A glutamate on a helix of the target, an XRE family transcriptional regulator, lay at the centre of the site, where both chains of an antibody Fv met it.

Target sequence: MYKEIETPAIAKKRYYFKKGYRQVTIAQKDEVRKNLMSALNITRYTYFSHLLNNGIVDITMSKYEVITHILQKYGVTDIWDIVPEDQKI

Starting Fv: VH: QVQLVQSGAEVKKPGSSVKVSCKASGYTFSDSVFSWVRQAPGQGLEWMGRIFVKFDAANYAQKFQGRVTITADKSTSTAYMELSSLRSEDTAVYYCARRSLSDPPGGAYQYWGQGTTVTVSS VL: QSVLTQPPSASGTPGQRVTISCSGSSSNIGILGANWYQQLPGTAPKLLIYDSNKRPRGVPDRFSGSKSGTSASLAISGLQSEDEADYYCAALESPNAYLVFGGGIKLTVL

In silico complex, binder last:
């Protein structure tokens, strides 16, 4: 009886910044959304809303940095939830 | 006591490669973002690229794409920059710079190595 | 050519206030702010100002930064001879968050 050898799976990660975005005050929310969309070259709110709610699989470091630095300017430091790709928060 | 110590000066011939090391101490290496910045004689600072140690992910300025490779070795707490197909205009001082993933805002680099002079001549 | 524009030189006398400018765009300074580095001759750059107007520990409060629209300014009050150096503004450029530098400005203390 032979044991099968499983190849280690390369785990992709899903990156959520919704936790960070929710910490922005109601007064600042429109400005932060506008800045995030502008800096990410996003023209449609529905696509921004999709990224916000569903997270970003295998985010590029460029997007990670842009989101991080914009939210940091508004005093938000606890920005990211990082989970396996197949999990929803 | 954060400290970045770079490898020594190098003299290279056109067409060869150089690999500069940057040994880090005094903090958690995995939380680091390292950038490499060069300065030709009498010239300004030029960003070459960066590595996110936690993610093992590097990005390069378009000018250097295809010639530069930036890596990190967690076991030795050392970042590396390798530049290939050297030309005389690659003569410069090469700096490593470090920030944490979380700090400071705006991508500022508080910690710099002493610089490594690379001279490319025939 | 530099993405961020700085004048090539400036000068002042001891005790004066000097302001050094940096012109960027909405894709860098306008959204992501600016940082300032001092480079003394023969040395590595030193961070003076981050996030447009904040000082790291150990930087004297006579150094100050500000941002207006797409431009940043570094002010040095009570100018001292040791302030003679090159000064670089820096920012992240969206959408890639790549680091860009100004061309540098040589400050001479007369």
């Amino acid at each position: 009886m032979y044991k099968e050898i499983e190849t280690p799976a390369i785990a992709k990660k899903r990156y959520y910044f919704k936790k960070g975005y929710r910490q922005v005050t109601i007064a600042q929310k429109d400005e932060v959304r506008k800045n995030l969309m502008s800096a990410l070259n996003i023209t449609r709110y529905t696509y921004f809303s999709h990224l916000l709610n569903n997270g970003i699989v295998d985010i590029t470091m460029s997007k990670y940095e842009v989101i991080t630095h914009i939210l940091q300017k508004y005093g938000v430091t606890d920005i990211w939830d990082i989970v396996p790709e197949d999990q929803k928060i | 006591q954060v400290q970045l110590v770079q490898s020594g000066a190098e003299v290279k011939k056109p067409g060869s490669s150089v690999k500069v090391s940057c040994k880090a101490s005094g903090y958690t290496f995995s939380d680091s973002v390292f950038s490499w910045v060069r300065q030709a004689p009498g010239q300004g600072l030029e960003w070459m690229g960066r590595i996110f140690v936690k993610f093992d992910a590097a990005n390069y300025a378009q000018k250097f794409q295809g010639r530069v490779t930036i890596t990190a070795d967690k076991s030795t707490s050392t970042a590396y920059m390798e530049l290939s197909s050297l030309r005389s205009e690659d003569t410069a001082v090469y700096y490593c710079a470090r920030r944490s993933l979380s700090d400071p805002p705006g991508g500022a680099y508080q910690y710099w190595g002493q610089g490594t002079t690379v001279t490319v001549s025939s | 050519q530099s993405v961020l524009t700085q004048p090539p030189s400036a000068s002042g006398t001891p005790g004066q206030r000097v302001t050094i400018s940096c012109s960027g765009s909405s894709s860098n300074i306008g959204i992501l702010g600016a940082n300032w580095y001092q480079q003394l001759p023969g040395t590595a750059p030193k961070l003076l100002i981050y996030d447009s107007n904040k000082r790291p520990r150990g930087v004297p409060d006579r150094f100050s930064g500000s941002k207006s629209g797409t431009s940043a300014s570094l002010a040095i009050s009570g100018l001292q001879s040791e302030d003679e150096a090159d000064y670089y503004c820096a920012a992240l450029e969206s959408p890639n968050a790549y680091l860009v530098f100004g061309g540098g400005i040589k400050l001479t203390v007369l």

All structures and outcomes described here were computed, from predicted complexes assessed at their interface, rather than measured. Numbering runs sequentially along each chain, with antibody residues marked VH or VL and target residues left unmarked.

Initially, that glutamate, Glu65, formed a salt bridge with VH Arg99. VH Phe52 and VH Phe55 covered Met61, CDR-H3 backbone hydrogen bonds reached His69 and Gln72, and VL Asp51 paired with Lys73. This design served as the first lead.

In essence, VL Leu32 to Asp greatly reduced predicted binding. The CDR-L1 leucine had grazed His69, Ile70 and Lys73, whereas the mutant could not be placed reliably. Partly burying a carboxylate beside Ile70 may have cost more than the nearby lysine could repay.

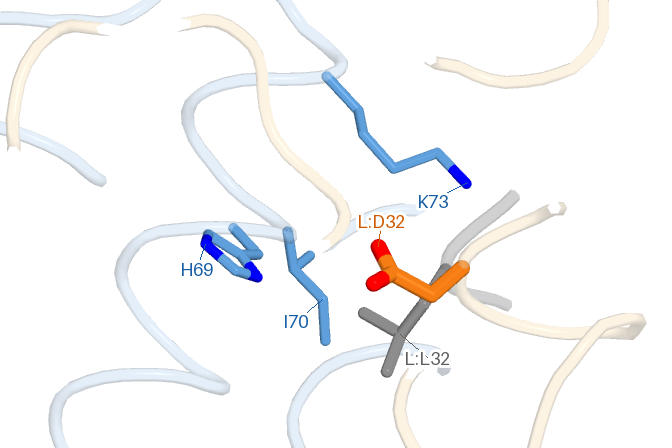
VL Leu32 (gray) to Asp (orange), with target His69, Ile70 and Lys73 in blue. Here and below, any dashes link polar atoms that lie close in one sampled model; some don't hold up in repeat predictions, and the text doesn't count them.

Against the current lead, VL Ser94 to Tyr was predicted to be far weaker. The CDR-L3 serine had rested on Ala39, and with tyrosine no dependable pose emerged, suggesting too little room for a ring.

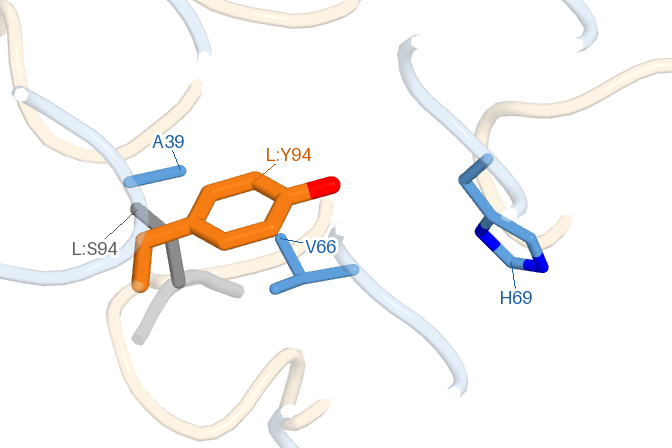
VL Ser94 to Tyr, with target Ala39, Val66 and His69.

Together, VH Arg99 to Tyr, VH Ser102 to Arg and VH Pro104 to Leu probably left the modelled Fv binding about as tightly. The salt bridge to Glu65 became a hydrogen bond, VH position 102 lost its backbone bond to Gln72, and VH position 104 remained peripheral. New packing of VL Ile31 on Ser38 and VL Ala97 on Ser62 may have compensated. The mutations were not retained.

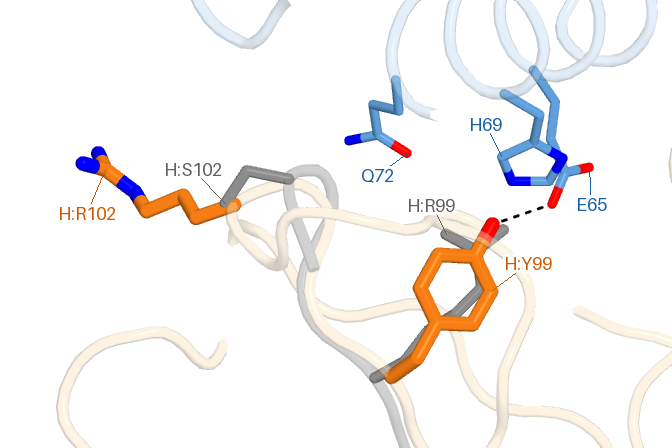
VH Arg99 to Tyr and VH Ser102 to Arg, with target Glu65, His69 and Gln72.

VL Ser52 to Asp made computed binding stronger and was carried forward. The CDR-L2 serine had no consistent partner, while the aspartate brushed Lys73, which lost its salt bridge to VL Asp51. VL Leu32 gained a backbone hydrogen bond to His69, VH Pro104 met Thr77, and VL Ile31 exchanged Ala39 for Asn35. Negative charge near the lysine plausibly helped, although these rearrangements may have mattered as much.

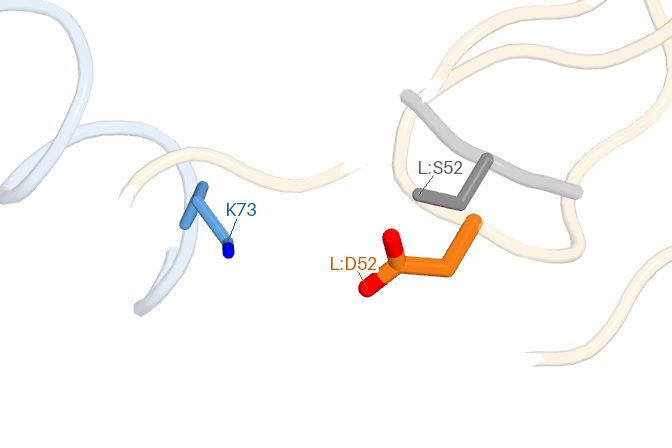
VL Ser52 to Asp, with target Lys73.

According to the model, VL Leu32 to His likely diminished binding severely. Leucine now lay against His69 and Ile70, its backbone bonded to the former, but histidine yielded no credible complex. A rigid, polar ring may have fitted poorly so close to the helix.

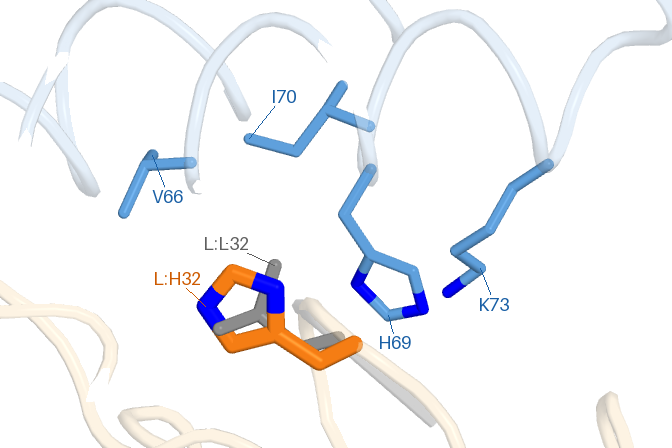
VL Leu32 to His, with target Val66, His69, Ile70 and Lys73.

For the VH Ala57 to Tyr mutant, the predicted strength of binding shrank. Both residues contacted Met61 from CDR-H2, so the added bulk found no new partner, but the contacts did not explain the decline.

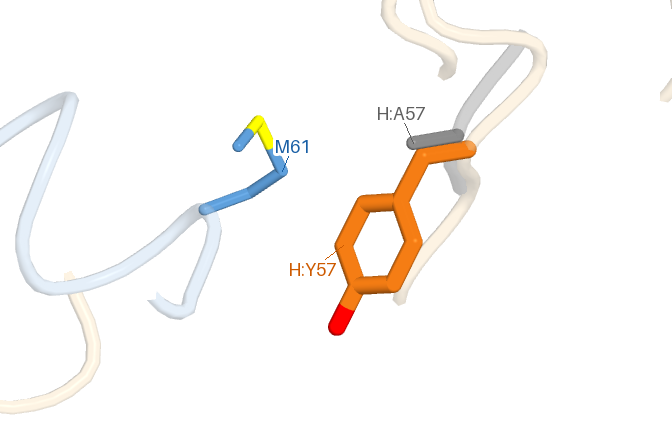
VH Ala57 to Tyr, with target Met61.

What VH Phe52 to Lys did was sharply reduce expected binding. The ring had leaned on Met61 and Glu65, and the lysine mutant had no reliable placement. Although lysine could in principle pair with the glutamate, nonpolar cover for the methionine appeared more important.

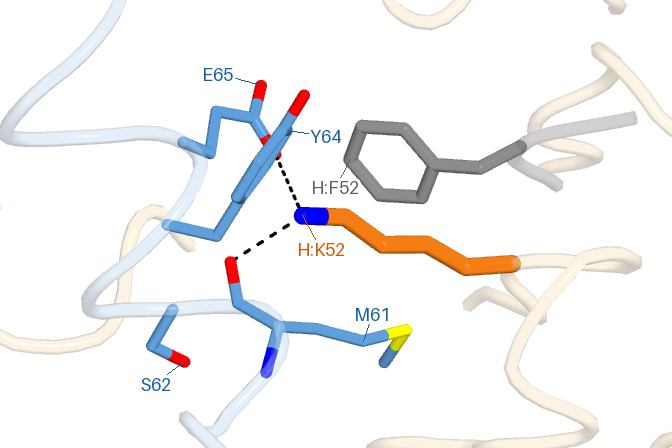
VH Phe52 to Lys, with target Met61, Ser62, Tyr64 and Glu65.

Compared with the current lead, VL Ala97 to Lys was far weaker in the prediction. The alanine had fitted against Ser62 and Glu65, whereas lysine left the binding mode unresolved. The space was presumably too tight for a long side chain, even one of complementary charge.

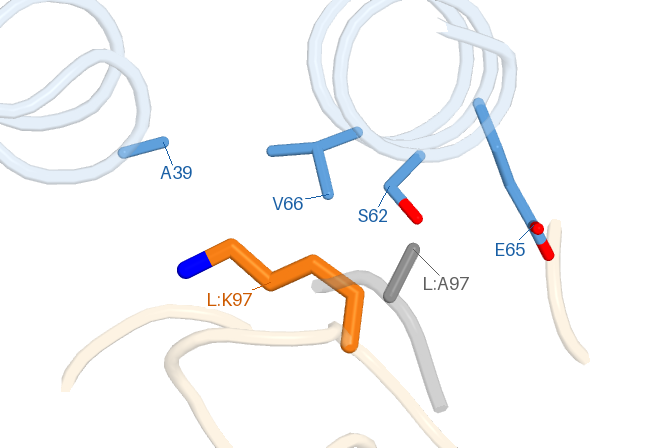
VL Ala97 to Lys, with target Ala39, Ser62, Glu65 and Val66.

VH Phe52 to Leu probably left the modelled Fv binding more tightly, and it joined the current lead. Leucine kept the contacts with Met61 and Glu65, while VL Leu92 drew away from Glu65. A smaller hydrophobic group may have settled more easily, though the contacts alone did not account for the gain.

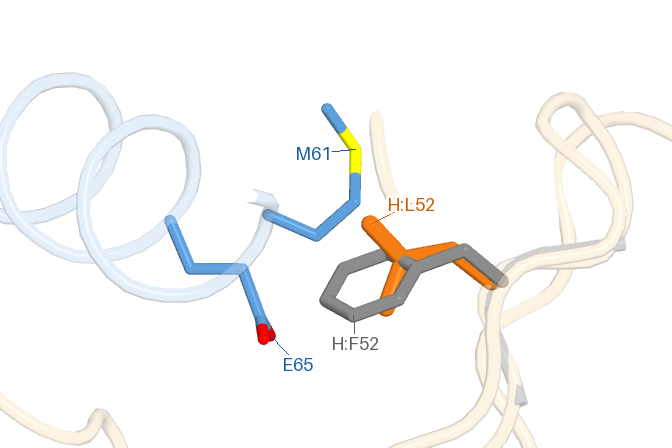
VH Phe52 to Leu, with target Met61 and Glu65.

VL Leu32 to Tyr made predicted binding much weaker. The backbone bond to His69 and the packing against His69 and Ile70 disappeared, leaving tyrosine without a stable partner. The Fv shifted and VL Ala97 left Ser62, again suggesting that a ring could not be accommodated here.

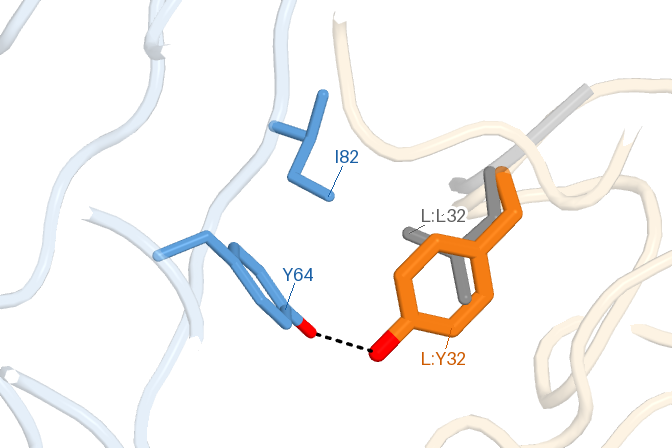
VL Leu32 to Tyr, with the earlier Fv overlaid on the new pose and target Tyr64 and Ile82 drawn.

By the model's account, VH Phe55 to Trp likely diminished binding. Phenylalanine had spanned Tyr15, Met61, Tyr64 and Ile82, but tryptophan retained only Met61 and Tyr64. The pose moved, removing the packing of VH Arg50 on Glu65 and VL Ala97 on Ser62. The larger indole apparently matched this hydrophobic patch less well.

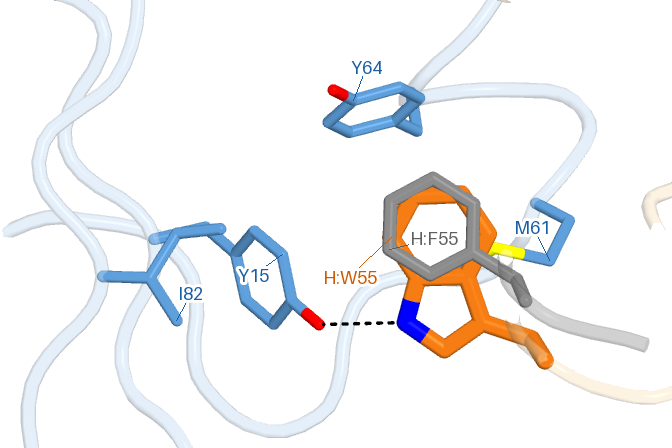
VH Phe55 to Trp, with target Tyr15, Met61, Tyr64 and Ile82.

For the mutant combining VH Arg99 to Lys, VL Leu32 to Gly and VL Pro95 to Lys, computed binding strength grew, and all three mutations entered the current lead. VH Lys99 preserved the salt bridge to Glu65, VL Gly32 kept the backbone bond to His69 without leucine's packing, and VL Lys95 gave up proline's glancing contacts.

In a shifted pose, the backbones of VH Ser100 and VH Leu101 bonded to Gln72, and VL Ile31 gained a backbone bond to Asn35. Meanwhile, VH Leu52 left Glu65 and VH Gly106 lost its bond to His69. Glycine may have allowed the loops to reseat, but no single mutation could be credited.

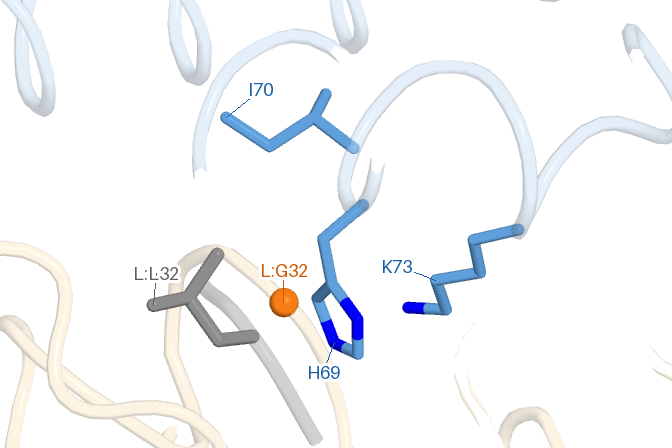
VL Leu32 to Gly, with target His69, Ile70 and Lys73.

The basic effect of VH Arg50 to Tyr was a large reduction in predicted binding. Arginine had lain along Glu65 and formed a salt bridge with it, whereas tyrosine only skimmed Met61, Ser62 and Glu65. Loss of the charge pair was the likeliest cause.

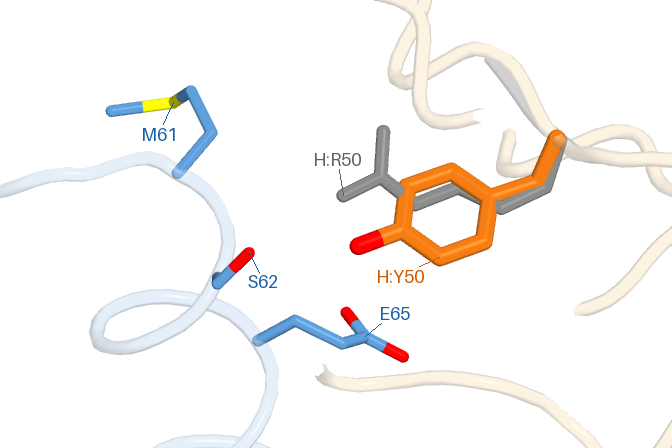
VH Arg50 to Tyr, with target Met61, Ser62 and Glu65.

Set against the current lead, VL Gly30 to Ile was computed to be roughly equivalent and was not kept. A faint contact with Asn35 gave way to a backbone hydrogen bond with Lys73. However, VL Ile31 lost its bond to Asn35 and its packing against Ser38 and Ala39, which may have cancelled any benefit.

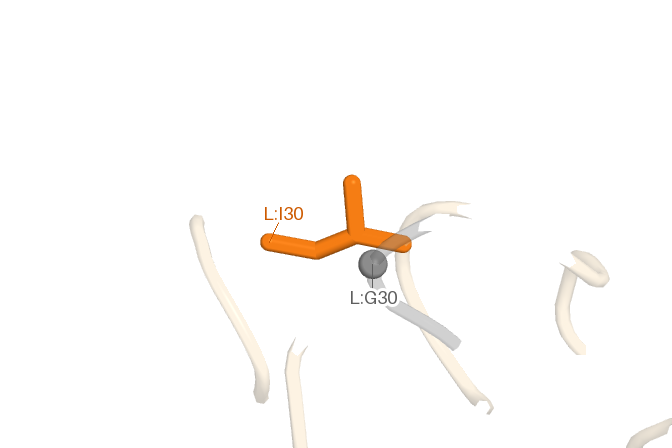
VL Gly30 to Ile, with no target residue near enough to be drawn.

In combination, VH Leu52 to Lys, VH Gly107 to Tyr and VL Ala97 to Leu probably left the modelled Fv binding far less tightly. The original residues had respectively covered Met61, bonded through the backbone to Gln72, and abutted Ser62 and Glu65. No trustworthy pose remained. Lysine at VH position 52 had already been damaging alone, but the other mutations could also have contributed.

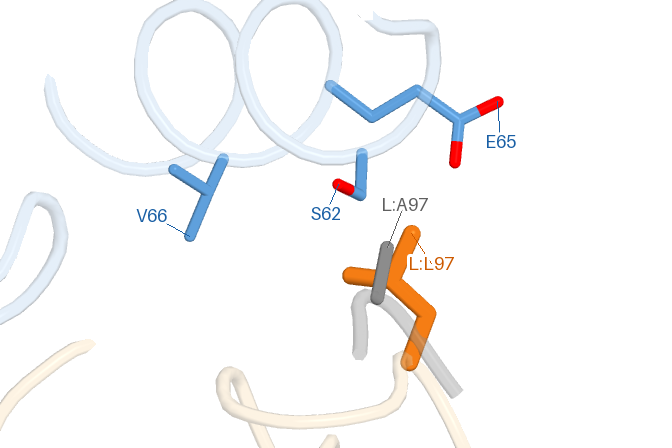
VL Ala97 to Leu, with target Ser62, Glu65 and Val66.

VH Ser102 to Leu made predicted binding essentially no different, and the current lead stood. Both residues only grazed Gln72 and Thr77, consistent with an edge position where the side chain mattered little.

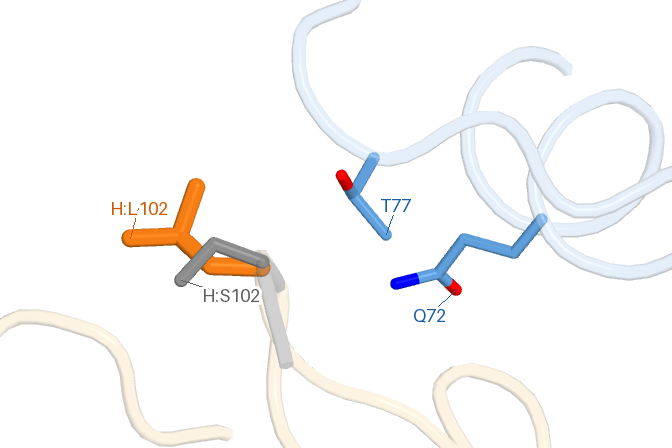
VH Ser102 to Leu, with target Gln72 and Thr77.

The model indicated that VH Phe55 to Val, VH Gly107 to Ala and VL Ser94 to Arg together likely diminished binding greatly. These positions had engaged the patch around Tyr64, Gln72 and Ala39, respectively, and the mutant could not be positioned with confidence. Valine may have underfilled the patch while the larger residues crowded their sites, but the effects were not separable.

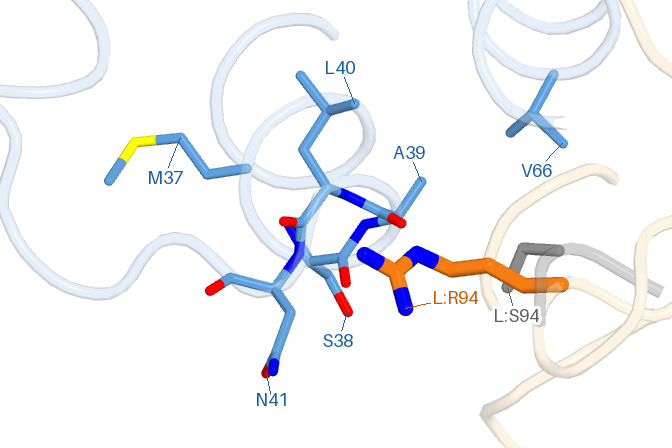
VL Ser94 to Arg, with the mutant overlaid on the earlier pose and target Met37, Ser38, Ala39, Leu40, Asn41 and Val66 drawn.

The best design overall carried VH Phe52 to Leu, VH Arg99 to Lys, VL Leu32 to Gly, VL Ser52 to Asp and VL Pro95 to Lys. It was predicted to bind far better than the starting Fv, through a confidently modelled interface.

Final Fv: VH: QVQLVQSGAEVKKPGSSVKVSCKASGYTFSDSVFSWVRQAPGQGLEWMGRILVKFDAANYAQKFQGRVTITADKSTSTAYMELSSLRSEDTAVYYCARKSLSDPPGGAYQYWGQGTTVTVSS VL: QSVLTQPPSASGTPGQRVTISCSGSSSNIGIGGANWYQQLPGTAPKLLIYDDNKRPRGVPDRFSGSKSGTSASLAISGLQSEDEADYYCAALESKNAYLVFGGGIKLTVL

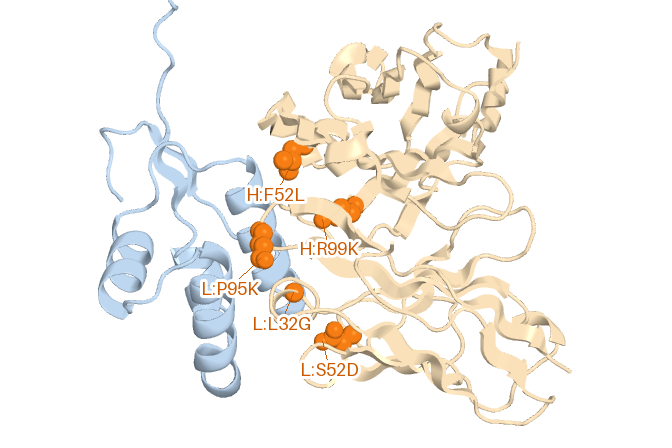
The final complex, with the target pale blue, the Fv pale orange and side chains differing from the start as orange spheres.

Taken together, the predictions favored positive charge at VH positions 50 and 99, paired with Glu65, with VH Arg50 the more clearly needed. Beside it, they favored hydrophobic side chains of matched size: VH Leu52 and VH Ala57 on Met61, and VH Phe55 across Tyr15, Met61, Tyr64 and Ile82. Lys73 suited an acidic CDR-L2, where VL Asp52 ultimately formed the salt bridge. Gln72, His69 and Asn35 were held by backbone hydrogen bonds from CDR-H3 and CDR-L1, while small residues at VL positions 94 and 97 sat against Ala39, Ser62 and Glu65. The predictions disfavored lysine at VH position 52 or VL position 97, larger aromatic residues at VH positions 55 and 57 or VL position 94, and aspartate or a ring at VL position 32, where leucine and glycine were both accommodated.